Researcher: The surface this nanobody covers mixes loops and strands, with aromatic side chains set among arginines and lysines. It belongs to a PemK/MazF family toxin of a type II toxin-antitoxin system from Actinomycetes.

The target sequence is: MTEIRPWQVWKVWFPYREDPTQGKYRRVIIKEVQSNDCVVIYVTSKIKKNWFPDFVLLKDWGDEGFECASAARCRRLLKIPKTALRDYQGELSPYDRLELQMRYQL

The starting nanobody is: QLQLVESGGGLVQAGGSMRLSCAASGFTDDDDVGWHRQAPGKQRELVAKIFRTDTYYDDSVKGRFTISRDNTKNTVYLQMNSLKVEDTAVYYCAAFLFGSRDDELYWGQGTQVTVSS

Computed backbone of the complex, before any changes:
Amino acid sequence: MTEIRPWQVWKVWFPYREDPTQGKYRRVIIKEVQSNDCVVIYVTSKIKKNWFPDFVLLKDWGDEGFECASAARCRRLLKIPKTALRDYQGELSPYDRLELQMRYQL
Amino acid sequence: QLQLVESGGGLVQAGGSMRLSCAASGFTDDDDVGWHRQAPGKQRELVAKIFRTDTYYDDSVKGRFTISRDNTKNTVYLQMNSLKVEDTAVYYCAAFLFGSRDDELYWGQGTQVTVSS
């Protein structure tokens, strides 16, 4: 099992708000690893909607384990239990990591 | 089903003030909530947005409008001061409900704000 480290991309089970007995897997970026939880950066593929001013487009998404063009929601940090992490998908490229660090001090 | 209910619109004199409300059962600090407006013949534009303690304002309203949240009432407010005729528009509440199945913005039906000179 891959040890969880910052800047990795993982699948996470996200229960639906409407029905917590169901949900879907989403990809997230690990920001910080804690004892029982991780702080993660939310990622969305809804990049054509410019509603969210905190977007950073992931230039290298195809090499980072994302299935389609994606953006980080840099002000949307979530704390999730490590037990919700399922599968390592990859890690952010040096370019994308630097963009998040520089623009949002992540 | 979640519904966004706007209220507080109406007619106001230029220089006056008005407060819009957007309520929904189950709003949380993790939801992105904002106000958009659409003047006749123009595209809908983001006016103000709140997420947790972070706020965003369009430059045309900075210093005049304040967005806030009251978690005890599941309500987001837009306080509009020093209103100008150009603020006349239909104002829409919009929300991204974090963790919902659809990953889409939800929109209210809109409330008319008319600023007379």

Modeller: Every structure and every effect on binding here comes from computation, not from measurement. Residues are numbered sequentially along each chain, not by an antibody scheme.

Researcher: Each round makes a change to the best design so far and is compared with it. What does D32Q do, in CDR1?

Modeller: Computed binding goes down sharply. The binder's Asp32 forms salt bridges with target Arg73 and Arg76 and rests against Trp51 and Phe52. Glutamine yields no reliable model of the complex, so its contacts are unknown, but losing the negative charge is a likely cause.

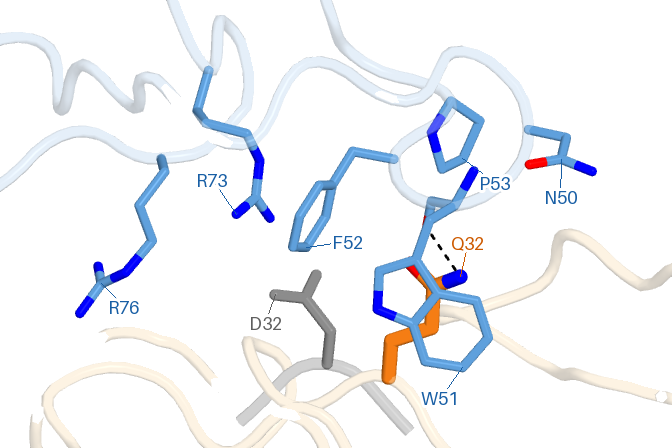
D32Q is shown near target Trp51, Phe52, Arg73 and Arg76, with the old side chain gray, the new one orange and target residues blue. Only one of the repeated predictions is pictured each time, with dashes for its possible hydrogen bonds; only those that persist from model to model count as bonds in the text.

Researcher: And K49L, in CDR2?

Modeller: It is predicted to bind better, and is carried forward. Lys49 lies against target Trp51 and Pro53, with its positive charge close to Arg73. Leucine keeps the Pro53 contact, and removing that repulsion probably outweighs the packing lost around Trp51.

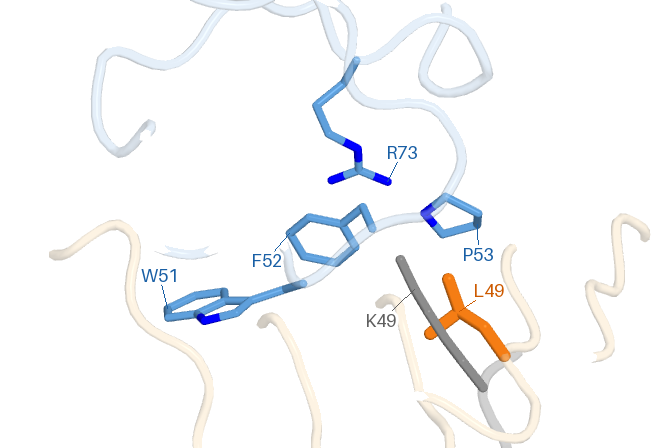
K49L is shown with target Trp51, Phe52, Pro53 and Arg73.

Researcher: What about R52L, in the same loop?

Modeller: That underperforms in silico. The binder's Arg52 hydrogen-bonds to the backbone of target Leu77. A leucine side chain cannot make that bond and only grazes target Arg76, while binder Phe51 and Phe96 also lose contact with Arg76. Arginine stays.

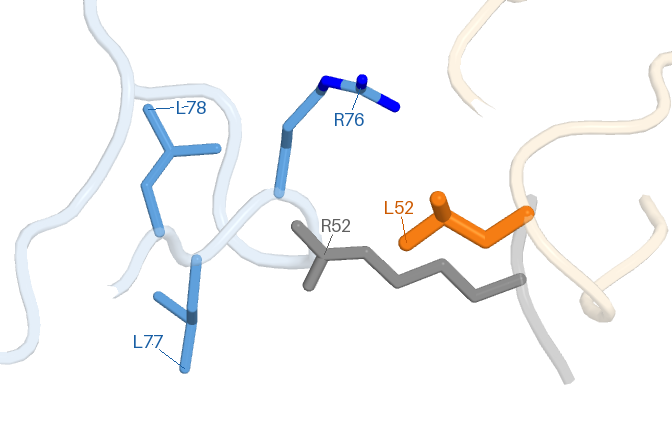
R52L is shown with target Arg76, Leu77 and Leu78.

Researcher: How does Y56W fare, also in CDR2?

Modeller: Computed binding goes down. Either ring rests on target Pro53, so the larger one finds no new partner. Binder Phe96 also loses its contact with target Arg76, which may contribute.

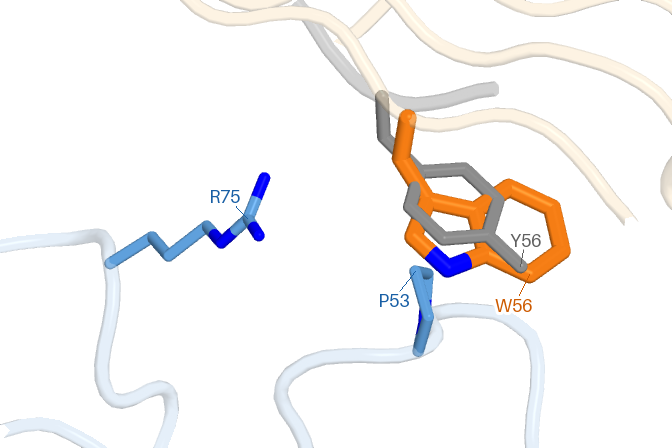
Y56W is shown with target Pro53 and Arg75.

Researcher: F51Y adds a hydroxyl to a CDR2 ring. What follows?

Modeller: The design is predicted to bind worse. Tyrosine keeps phenylalanine's packing against target Arg76 and adds a hydrogen bond to it, so the contacts don't explain the drop. In general, a new hydrogen bond must repay the cost of separating both partners from water.

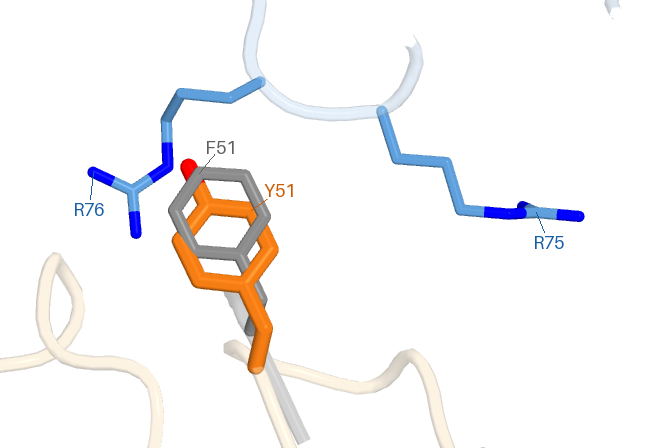
F51Y is shown with target Arg75 and Arg76.

Researcher: And D54I, further along CDR2?

Modeller: Computed binding is about the same. Asp54 by now only brushes target Arg75. Isoleucine packs against that arginine without evident benefit, so aspartate stays.

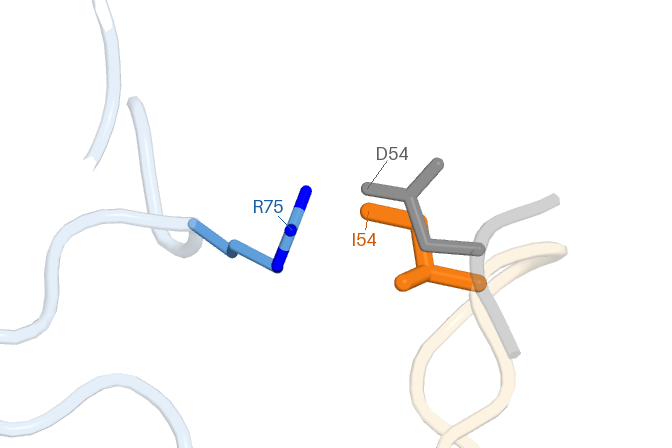
D54I is shown with target Arg75.

Researcher: What happens with F96W, in CDR3?

Modeller: It outperforms in silico and joins K49L. Both rings contact target Tyr42, Phe52 and Arg76, and the larger indole may fill that space more fully. Nearby, binder Asp103 gains packing against Tyr42, while binder Leu105 loses it against Phe52.

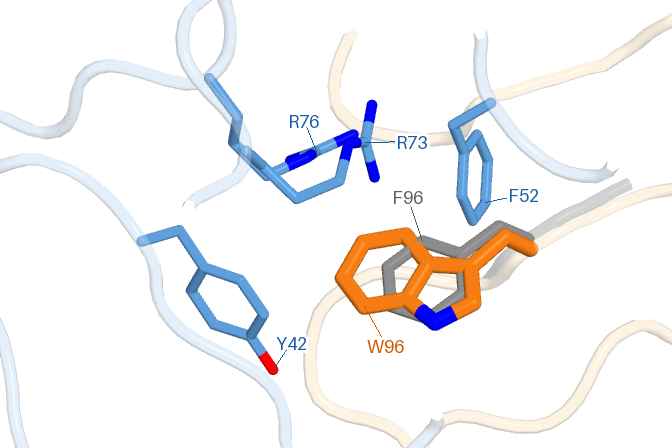
F96W is shown with target Tyr42, Phe52, Arg73 and Arg76.

Researcher: With K49L/F96W in place, what does R52L do?

Modeller: It is predicted to bind far worse. Leucine now packs against target Arg76 and removes a positive charge near it, but the hydrogen bond to the target's Leu77 backbone is again lost. That bond seems to be worth more than relief from the like charge, though the contacts don't explain why the penalty is larger this time.

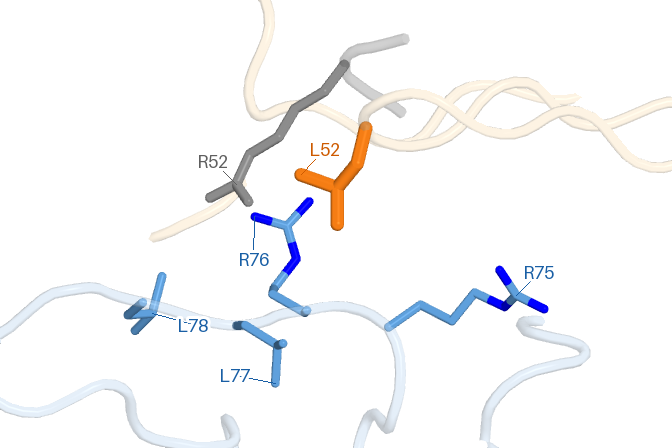
R52L is shown with target Arg75, Arg76, Leu77 and Leu78.

Researcher: How about G99D, in CDR3?

Modeller: Computed binding goes down. Aspartate keeps glycine's backbone hydrogen bond with target Arg17 and adds packing and a salt bridge there. However, hydrogen bonds from binder Phe98 to Arg17 and from binder Asp103 to target Tyr42 disappear. Glycine may allow a loop shape that aspartate disturbs.

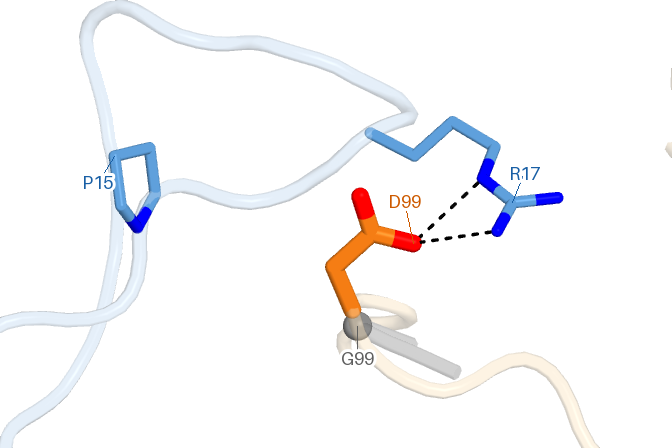
G99D is shown with target Pro15 and Arg17.

Researcher: And R101K, in the same loop?

Modeller: The two perform about equally in silico. Like arginine, lysine lies against target Tyr16 and keeps a backbone hydrogen bond with Glu18. The bond to target Lys24 is lost at little apparent cost. Arg101 is retained.

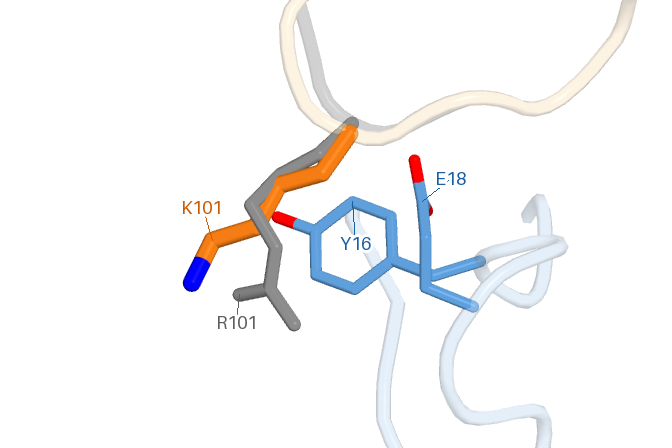
R101K is shown with target Tyr16 and Glu18.

Researcher: What does L105E do, near the end of CDR3?

Modeller: Computed binding hardly moves, so the change isn't kept. Leucine's packing against target Trp51 gives way to a hydrogen bond, and the binder's framework residues His36 and Leu46 meet that ring. Binder Glu104 loses its salt bridge with target Lys46, perhaps cancelling those gains.

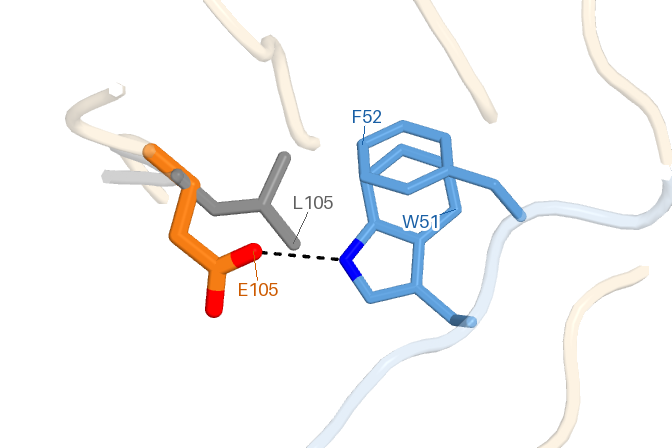
L105E is shown with target Trp51 and Phe52.

Researcher: Back in CDR2, how does R52Y compare?

Modeller: It underperforms in silico. Tyrosine only skims target Arg75, Arg76 and Leu77. Although its hydroxyl can donate a hydrogen bond, it doesn't reproduce arginine's bond to the Leu77 backbone.

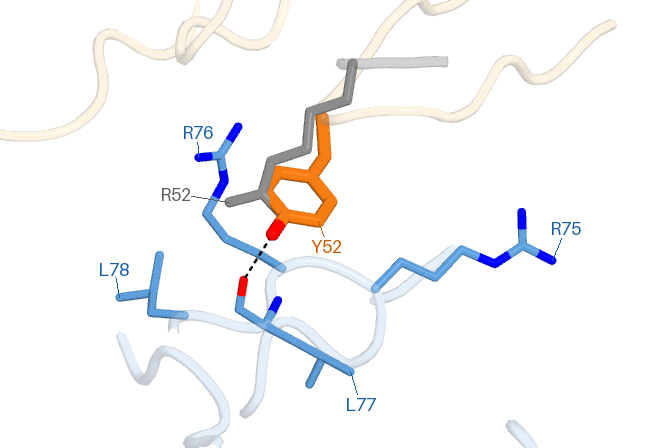
R52Y is shown with target Arg75, Arg76, Leu77 and Leu78.

Researcher: And a small polar residue there, R52S?

Modeller: This too is predicted to bind worse. Serine scarcely reaches target Arg76 and makes no bond to Leu77, while binder Phe51 and Trp96 come away from Arg76. Leucine, tyrosine and serine all lose the backbone bond, suggesting that arginine's reach and donor groups both matter.

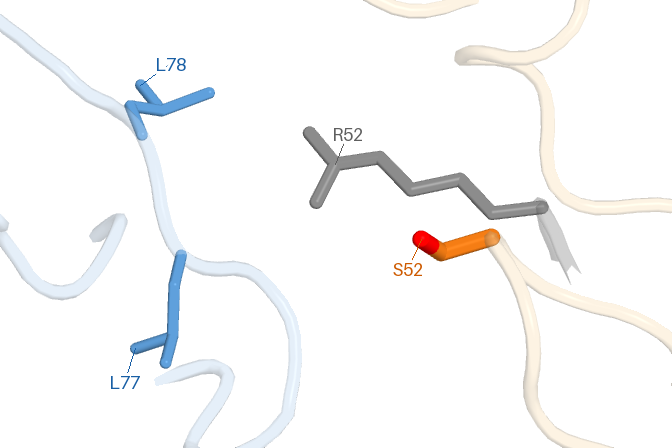
R52S is shown with target Leu77 and Leu78.

Researcher: D54K reverses a charge in CDR2. What is the result?

Modeller: Computed binding goes down. Neither side chain makes much contact with target Arg75, but with lysine the binder's Arg52 loses its bond to target Leu77. Since isoleucine is tolerated here, the added positive charge is a likelier cause than the missing acid.

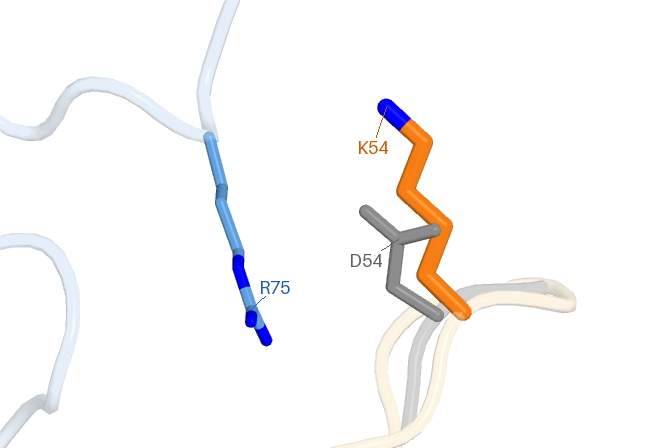
D54K is shown with target Arg75.

Researcher: What about S100L, in CDR3?

Modeller: It is predicted to bind about as well, and serine stays. Leucine turns glancing contacts with target Arg17 and Glu18 into packing. Losses elsewhere may offset that, including the loop's hydrogen bonds to target Lys24 and Tyr42.

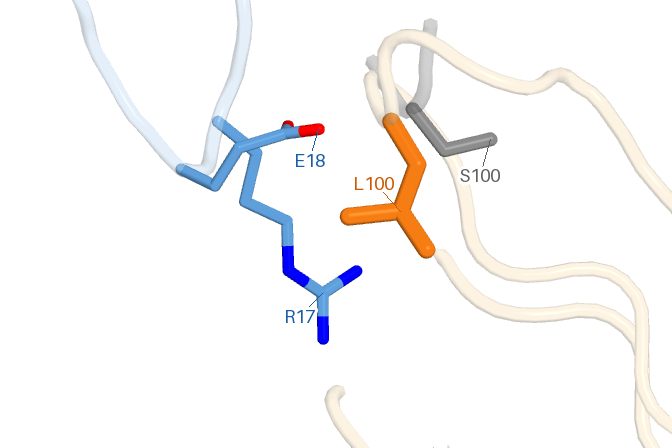
S100L is shown with target Arg17 and Glu18.

Researcher: And D30S, in CDR1?

Modeller: It underperforms by a wide margin in silico. The backbone hydrogen bond with target Arg76 survives, but binder Arg52 loses its bond to target Leu77. Asp30's negative charge may help those two arginines sit close together, though the contacts don't show this directly.

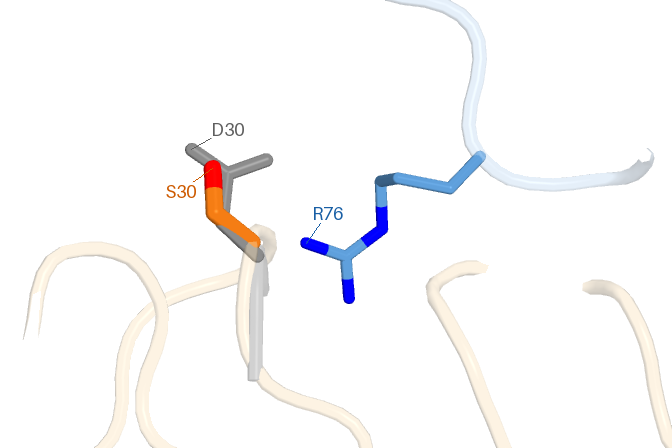
D30S is shown with target Arg76.

Researcher: How does L105D fare, in CDR3?

Modeller: Computed binding goes up, and the change is kept. Like glutamate, aspartate trades leucine's packing for a hydrogen bond to target Trp51. Binder His36 and Leu46 settle against that ring, and Leu46 also meets target Pro53. This time binder Glu104 keeps its salt bridge with target Lys46, which may explain the shorter acid's advantage.

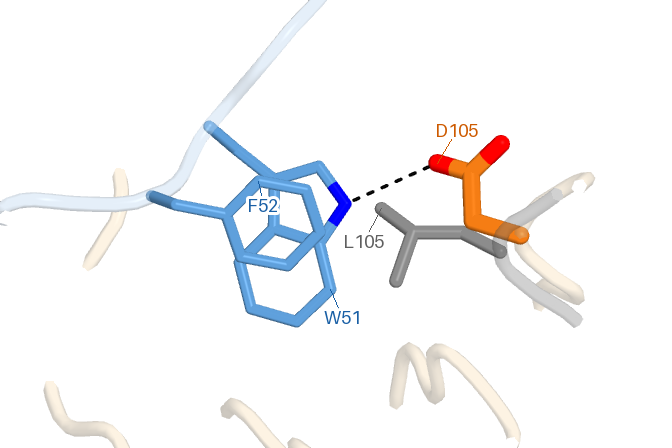
L105D is shown with target Trp51 and Phe52.

Researcher: What does F51I do, in CDR2?

Modeller: It is predicted to bind worse, despite some new packing elsewhere. The binder's Phe51 lies against target Arg76, whereas isoleucine contacts Arg75 instead. Taken with the tyrosine result, this suggests a preference for a flat, wholly nonpolar ring.

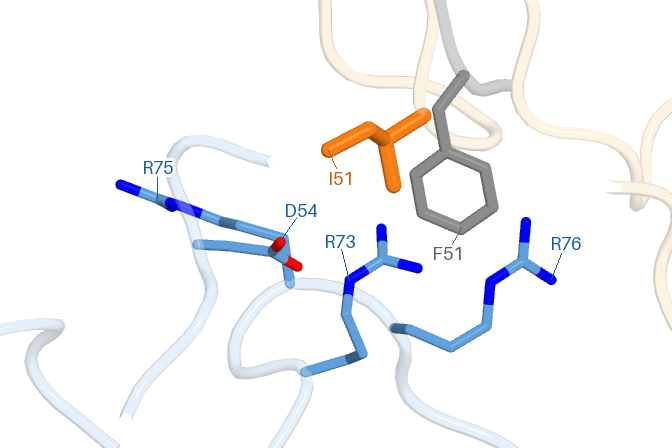
F51I is shown with target Asp54, Arg73, Arg75 and Arg76.

Researcher: And W96F, restoring the original residue at that CDR3 position?

Modeller: Computed binding is essentially unchanged, so tryptophan stays. Phenylalanine touches the same target residues, Tyr42, Phe52 and Arg76. Tryptophan's earlier advantage isn't evident with binder Asp105 present, and the contacts don't clearly say why.

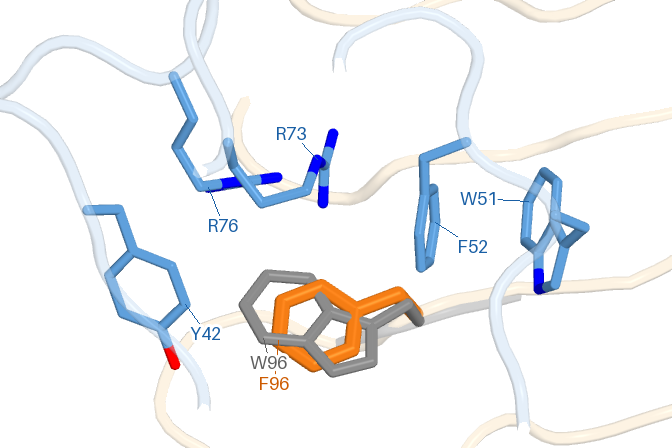
W96F is shown with target Tyr42, Trp51, Phe52, Arg73 and Arg76.

Researcher: Which design comes out best overall?

Modeller: K49L/F96W/L105D, which has a confidently modelled interface and is predicted to bind far better than the starting nanobody.

Its sequence is: QLQLVESGGGLVQAGGSMRLSCAASGFTDDDDVGWHRQAPGKQRELVALIFRTDTYYDDSVKGRFTISRDNTKNTVYLQMNSLKVEDTAVYYCAAWLFGSRDDEDYWGQGTQVTVSS

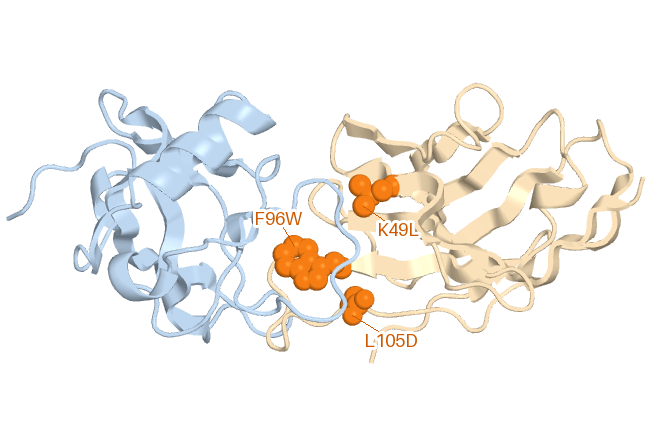
The whole final complex is shown with the target pale blue, the binder pale orange and the side chains changed by K49L/F96W/L105D as orange spheres.

Researcher: So what does this target want from a binder?

Modeller: The predictions favor acids at binder positions 30 and 32, near the target's Arg73 and Arg76, and an uncharged leucine over lysine at 49. Binder Arg52 is favored despite its charge, apparently because it reaches the target's Leu77 backbone. They also favor phenylalanine at binder position 51 against target Arg76, an aromatic ring at 96 among target Tyr42, Phe52 and Arg76, and a short acid at 105 to hydrogen-bond with target Trp51.

On the binder, they argue against neutralizing Asp30 or Asp32, replacing Arg52, putting lysine at 54, enlarging Tyr56 to tryptophan or exchanging Gly99 for aspartate. Positions 100 and 101 tolerate the changes tried. An added contact often brings no computed gain, so each is best weighed against what the rest of the interface loses.